The binder covers a patch of bacterial ribosomal protein L7Ae made up of several helices, the loops that follow them and short stretches of strand. This surface mixes charged side chains with aromatic rings, small nonpolar groups and exposed backbone. The binder is a 75-residue minibinder with three helices.

Target sequence: MKPNNKAISMLSLATKAGKTMTGEFSTEKAIKEGLACLVIVAEDASDNTKKKFRNMCEYYHVAMRVFSDKVSLGNACGKEFRASLAVTDQGLAKAVVKQMDRRS

Starting binder sequence: SLSDLYTEYSIKELKRMLKRMPAYHKRRLKDIREAYKRGEISEKQMKRNLKEIKRNYRNFLIGATEELKEKLAAQ

Here is the predicted structure of the unmutated complex.
């Protein structure tokens, strides 16, 4: 919950910096073209969408997280809804994952 | 660390990805170079794609190998 707000803020900053590709089509393009450093899929995305991106990320060797929801991810990207997005900067991807993950 | 990116993959998934990566990487490089030779992409696009593919390859090997080691140590 607390990490959720911080991670969403980082995604908004990443979007303003031109370091995200958002929406299902653009996320797939980022994966296949080797631009994606981290793929984020909304927790309330369909099971088919989550499975598709899990399979793609495994095949293309891309880090992936299921995180937050379509409204929150959309808002970070300046949109109403986004089921998925790719972070295209390695440093930002690591920073976002650090906020998402609080492994003990 | 780069291992943090791959914590959501299981030991089985990491092993499979690491096993497949060398052949996958070689094919990616070849496909991009062949696309350029056929005139399907520009030299600028080919160079950009090759740079990103090589960077992603290196980063994946480092991060996934470290994450696999950490997961095996925690078993």
């Amino acid at each position: 919950m607390k990490p959720n707000n911080k991670a969403i803020s980082m995604l908004s900053l990443a979007t303003k910096a031109g370091k995200t590709m958002t929406g299902e089509f653009s996320t797939e393009k980022a994966i296949k073209e080797g631009l994606a450093c981290l793929v984020i899929v909304a927790e309330d995305a369909s099971d088919n969408t989550k499975k598709k991106f899990r399979n793609m990320c495994e095949y293309y060797h891309v880090a992936m997280r299921v995180f937050s929801d379509k409204v929150s991810l959309g808002n970070a990207c300046g949109k109403e809804f986004r089921a998925s997005l790719a972070v295209t900067d390695q440093g930002l991807a690591k920073a976002v994952v650090k906020q998402m993950d609080r492994r003990s | 660390s780069l291992s943090d990116l791959y914590t959501e993959y299981s030991i089985k998934e990491l092993k499979r990805m690491l096993k497949r990566m060398p052949a996958y990487h070689k094919r990616r490089l070849k496909d991009i170079r062949e696309a350029y030779k056929r005139g399907e992409i520009s030299e600028k696009q080919m160079k950009r794609n090759l740079k990103e593919i090589k960077r992603n390859y290196r980063n994946f090997l480092i991060g996934a190998t470290e994450e696999l080691k950490e997961k095996l140590a925690a078993q």

Every structure and outcome described here comes from computational prediction, and none from a laboratory measurement. Each mutant is compared with the parent sequence, meaning the best design at that point.

In the starting model, the binder's first helix and the loop after it lie against target Ala63, Arg65 and the helix bearing Ala93, Lys94 and Val97. The second helix runs past target Arg54, Glu58 and His61, and the third reaches His61 and the target loop around Gly34.

## Tyrosine at position 17

M17Y, in the binder's second helix, greatly decreases predicted affinity. The parent's Met17 rests against target Glu58 and His61 and forms a backbone hydrogen bond with the histidine. With tyrosine, the binder cannot be placed reliably on the target, so its new contacts are unknown. A rigid ring may be too bulky for a space that flexible methionine can follow.

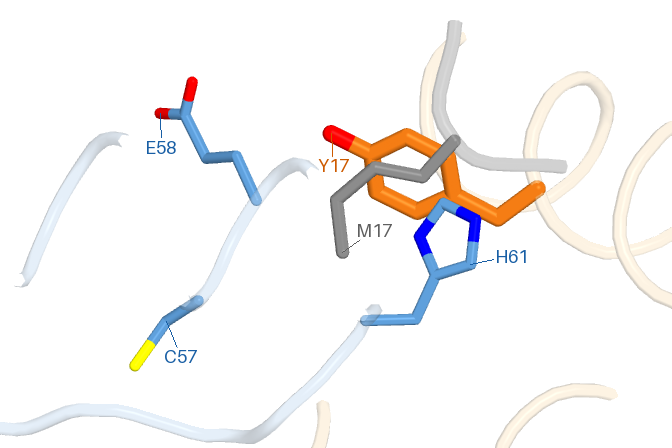
Close-up of M17Y, with the old side chain in gray, the new one in orange and target Cys57, Glu58 and His61 in blue. Dashes in these pictures mark polar contacts in a single prediction; the text goes by what most predictions agree on, which may be fewer bonds.

## Asparagine at position 17

Predicted binding is also weaker with M17N, though the loss is smaller. Again, no dependable model of the complex shows what becomes of the contacts with target Glu58 and His61. Asparagine is shorter and more polar than methionine, so the two mutants together suggest a preference for a pliable, nonpolar side chain of moderate size. Met17 stays.

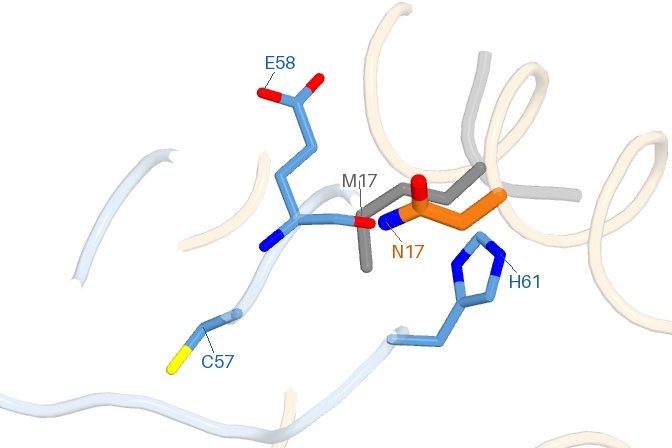
The M17N mutation beside target Cys57, Glu58 and His61.

## Lysine at position 9

Y9K, in the loop between the binder's first two helices, is predicted to diminish binding sharply. Tyr9 lies against target Arg54 and Glu58 and forms a hydrogen bond with the backbone of Val62, whereas the lysine mutant has no well-defined binding mode. Lysine lacks both the flat ring and the hydroxyl, and its positive charge may be unwelcome near target Arg54. The tyrosine is retained.

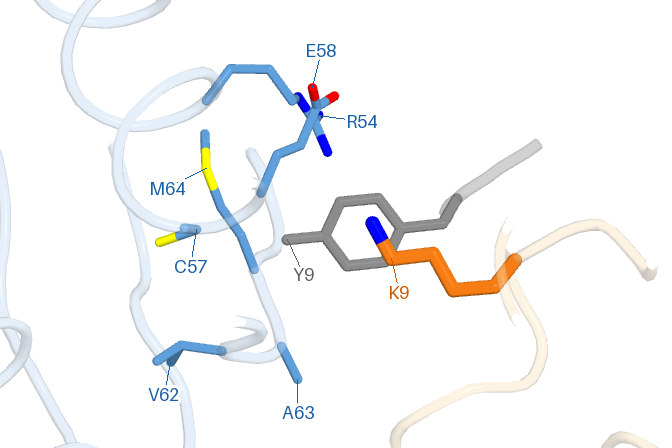
Y9K with nearby target residues, including Arg54, Glu58, Val62 and Met64.

## Leucine at position 20

The second-helix mutation R20L is expected to hurt binding. Arg20 only grazes target Glu58 and His61, and leucine makes no lasting contact. Elsewhere, binder Met17 loses its backbone hydrogen bond with target His61, and binder Tyr24 parts from target Tyr60. These losses apparently outweigh new hydrogen bonds from binder Arg28 to the backbone of target Ile31 and Tyr60. The parent sequence is unchanged.

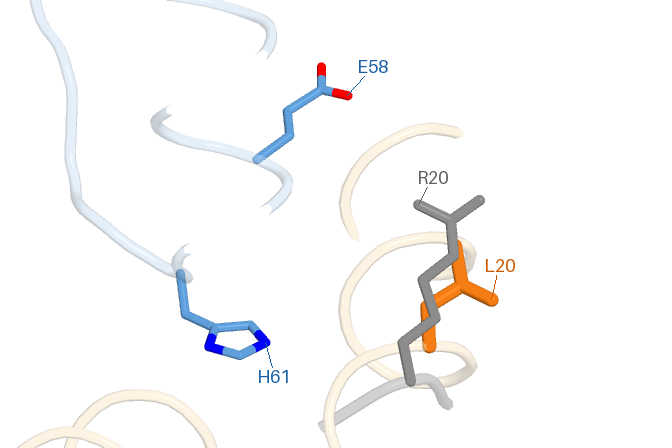
R20L shown with target Glu58 and His61.

## Glutamine at position 21

Predicted affinity decreases with M21Q, one residue further along the same helix. Met21 leans on target His61, and glutamine preserves that contact while adding a hydrogen bond to it. Binder Arg28 also gains a hydrogen bond to the backbone of target Ile31. The contacts therefore do not explain the decline, although stripping water from an amide may cost more than its new bond returns. The mutation is set aside.

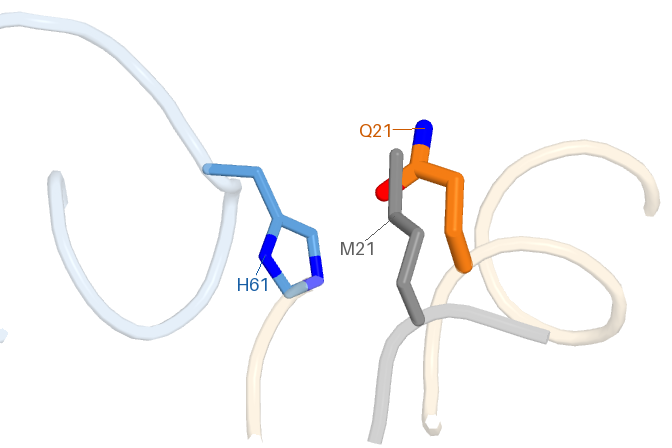
M21Q next to target His61.

## Asparagine at position 52

E52N, in the third helix, makes predicted binding much stronger. Glu52 has only marginal contact with target Gly34 and Leu35, while asparagine settles against Gly34 and forms a hydrogen bond with the backbone of target Glu33. A short, neutral amide plausibly suits this spot because it can donate a hydrogen bond and brings no negative charge toward Glu33.

The interface also adjusts further away. Salt bridges form between binder Glu8 and target Arg65 and between binder Arg20 and target Glu58, and binder Tyr9 gains a hydrogen bond to the backbone of target Met64. In exchange, Glu8 and Tyr9 give up contacts with target Arg54, and binder Leu5 loses its backbone hydrogen bond with Arg65. The E52N mutant becomes the parent sequence.

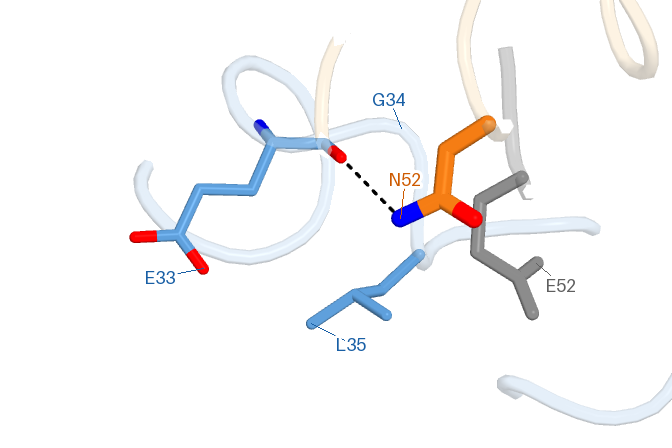
E52N alongside target Glu33, Gly34 and Leu35.

## Asparagine at position 4

In the first helix, D4N is predicted to diminish binding. Both aspartate and asparagine make a backbone hydrogen bond with target Arg65, and asparagine adds one to the backbone of target Lys94, so no lost contact accounts for the result. One possibility is that a negative charge is useful near target Lys94 and Lys98. Asp4 is kept.

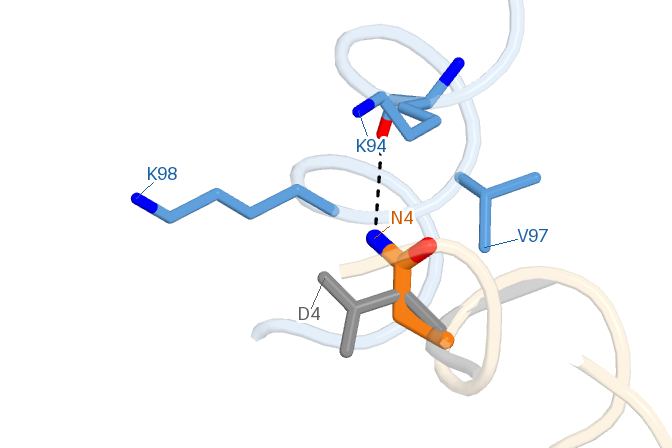
D4N with target Lys94, Val97 and Lys98.

## Histidine at position 20

R20H leaves predicted affinity about the same. In the current parent sequence, Arg20 forms a salt bridge with target Glu58, whereas histidine has no persistent partner on the target. The bridge thus seems dispensable, perhaps because binder Arg16 also pairs with Glu58. Set beside R20L, this hints that polarity matters more here than charge, although the two mutants have different parents. Arg20 remains.

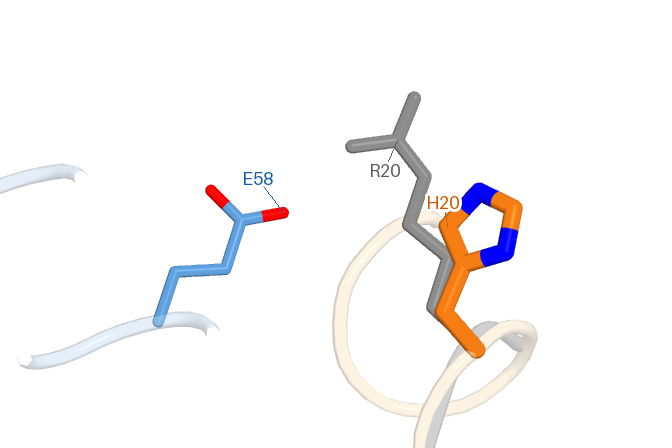
R20H and target Glu58.

## Isoleucine at position 60

Predicted binding is far weaker with the third-helix mutation F60I. Binder Phe60 sits against target His61, and without it the position of the binder becomes uncertain. An aromatic ring offers the histidine a broad, flat surface that the shorter, branched isoleucine probably cannot reproduce. The parent sequence keeps its phenylalanine.

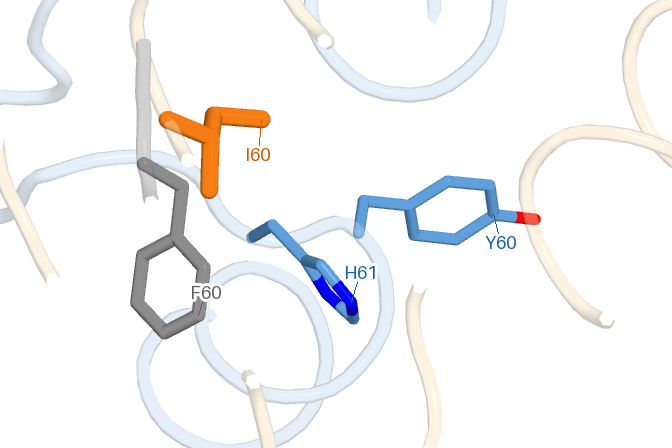
The binder mutation F60I near target Tyr60 and His61.

## Tryptophan at position 5

L5W, in the first helix, is expected to hurt binding severely. Leu5 nestles against Ala93, Lys94 and Val97, which present a largely nonpolar surface along one side of a target helix. The tryptophan mutant yields no trustworthy arrangement of the two proteins. Since both side chains are hydrophobic, the likely difficulty is the size and shape of the indole ring. Leu5 is retained.

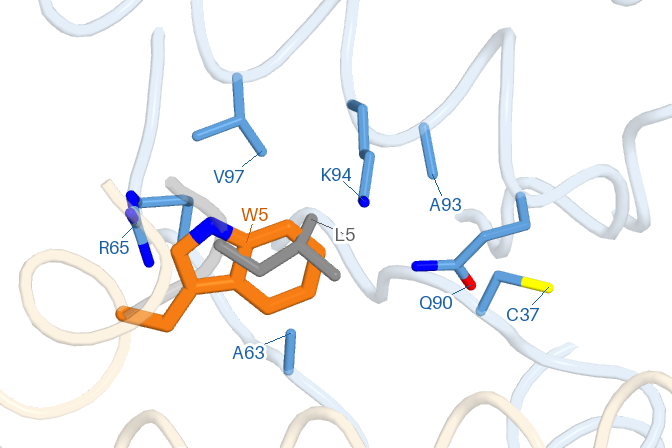
L5W among target residues including Ala63, Arg65, Ala93, Lys94 and Val97.

## Lysine at position 29

With L29K, in the second helix, predicted binding is essentially unchanged. Neither leucine nor lysine engages the target consistently, which probably explains why so different a side chain is tolerated. Binder Met21 loses its contact with target His61 at no evident cost. The mutation is not carried forward.

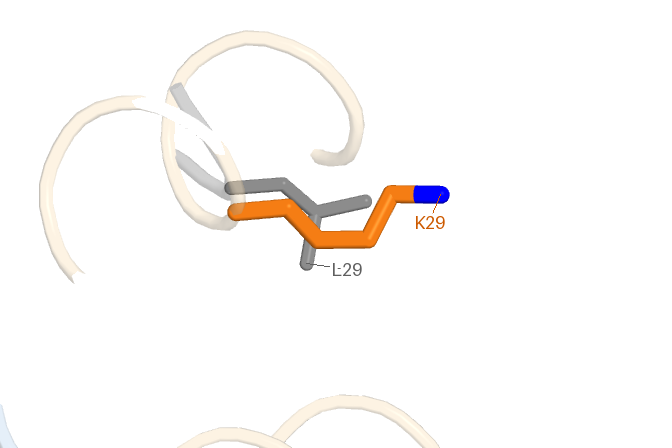
L29K, with no target residue close enough to be drawn.

## Leucine at position 16

R16L causes a large decrease in predicted affinity. From the second helix, Arg16 forms a salt bridge with target Glu58. Leucine cannot make such a pair, and the mutant complex is too uncertain for its contacts to be read. The contrast with R20H suggests that Arg16 is the more important partner for Glu58, and it stays in place.

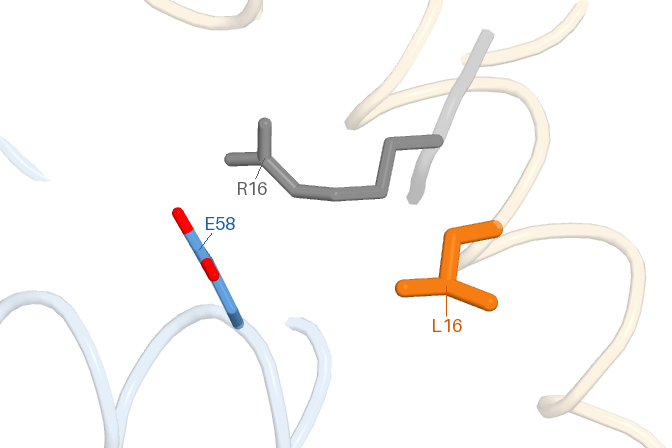
R16L shown with target Glu58.

## Serine at position 21

M21S is predicted to boost binding greatly. Serine touches target His61 as methionine does, and Tyr57 in the binder's third helix now meets that histidine too. A small residue at position 21 may leave room for the tyrosine ring to approach. This reading also fits M21Q, which adds polarity while keeping most of methionine's bulk. The parent sequence now carries M21S/E52N.

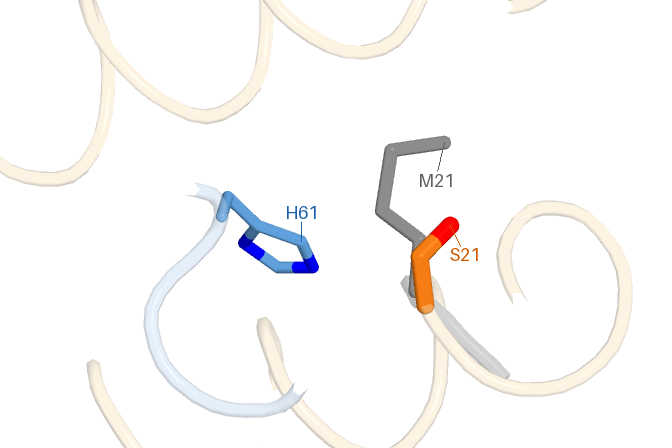
M21S beside target His61.

## Isoleucine at position 28

Predicted affinity increases with R28I, in the second helix. Arg28 forms a hydrogen bond with the backbone of target Lys32 and lies against target Tyr59 and Tyr60. Isoleucine gives up the bond but stays in touch with both tyrosines. In the third helix, binder Asn49 gains contact with target Glu33, and binder Ile53 with Glu33 and Gly34. A compact nonpolar side chain may suit the aromatic surface while letting that helix settle closer. R28I joins the parent sequence.

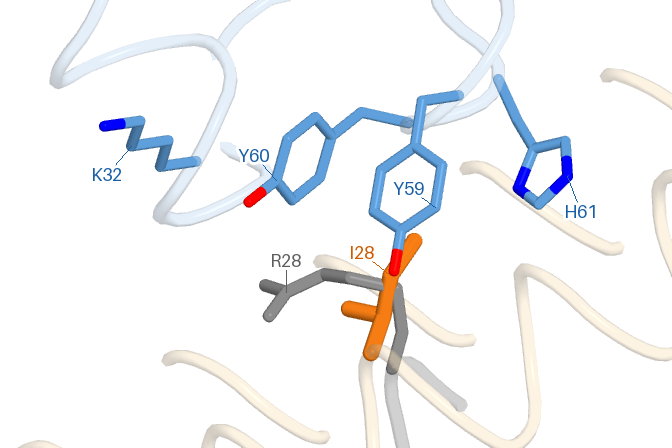
R28I with target Lys32, Tyr59, Tyr60 and His61.

## Valine at position 55

R55V has no appreciable effect on predicted binding. Arg55, in the third helix, forms a hydrogen bond with the backbone of target Gly34, while valine maintains no contact with the target. The bond may be redundant, since binder Asn52 and Asn56 also engage this loop. The parent sequence keeps Arg55.

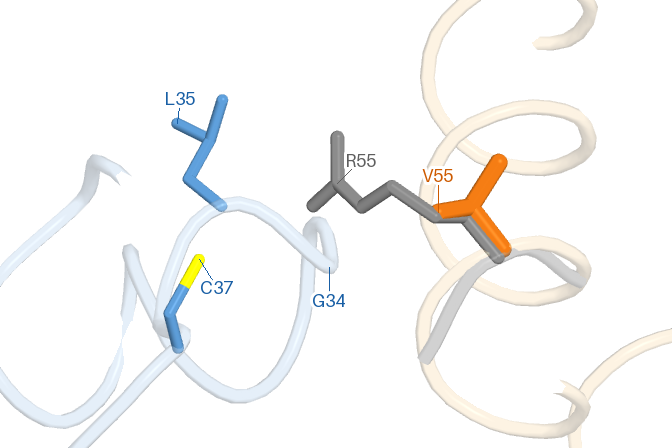
R55V near target Gly34, Leu35 and Cys37.

## Lysine at position 7

Predicted affinity holds roughly level with T7K, in the loop after the first helix. Thr7 forms hydrogen bonds with target Arg65 and Asp101, which lysine only brushes. Those bonds may add little over bonds to water, or attraction between lysine and Asp101 may offset their loss. Thr7 is retained.

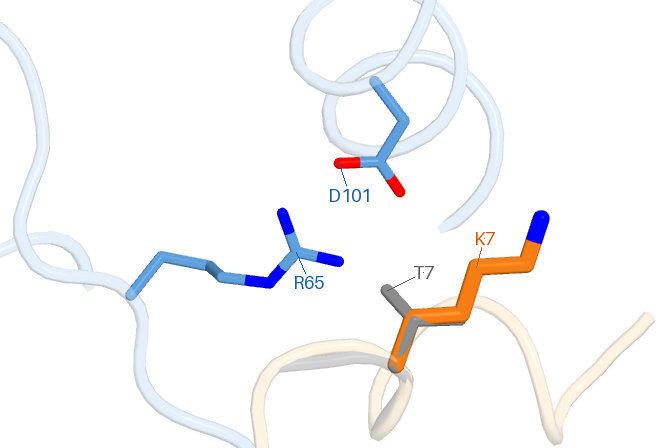
T7K with target Arg65 and Asp101.

## The resulting design and the target's preferences

The best design overall is M21S/R28I/E52N. Its predicted binding is much stronger than that of the starting sequence, and its interface is modelled with confidence.

Final binder sequence: SLSDLYTEYSIKELKRMLKRSPAYHKRILKDIREAYKRGEISEKQMKRNLKNIKRNYRNFLIGATEELKEKLAAQ

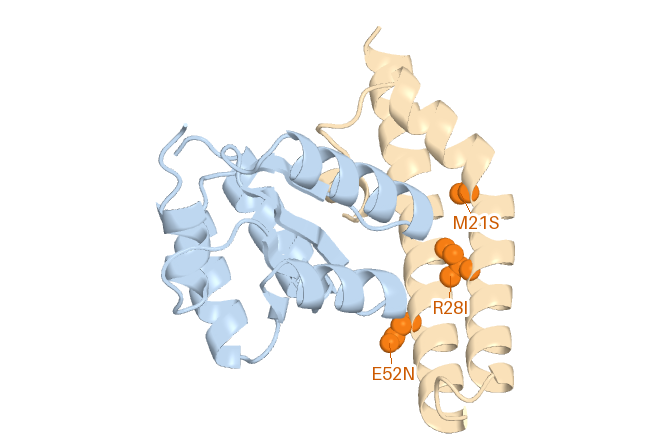
The whole final complex, with the target in pale blue, the binder in pale orange and the side chains that differ from the start as orange spheres.

The predictions favor an interface carried by binder positions 5, 9, 16, 17 and 60. Leucine at 5 suits the target helix around Ala93 and Val97, and tyrosine at 9 reaches the target backbone at Met64. Target Glu58 is best served by arginine at 16 and flexible, nonpolar methionine at 17, and target His61 by an aromatic ring at 60. Predicted affinity increases further with compact side chains: serine at 21 beside target His61, isoleucine at 28 against target Tyr59 and Tyr60, and neutral asparagine at 52 by target Gly34.

The same predictions argue against bulky rings at binder positions 5 and 17, polar amides at 17 and 21, leucine at 20, and removal of the rings at 9 and 60 or the charges at 4 and 16. Positions 7, 29 and 55 tolerate the substitutions tried, as position 20 tolerates histidine. An added hydrogen bond is by itself a poor guide on this surface, where the models favor side chains whose size and charge let neighboring parts of the binder fit against the target.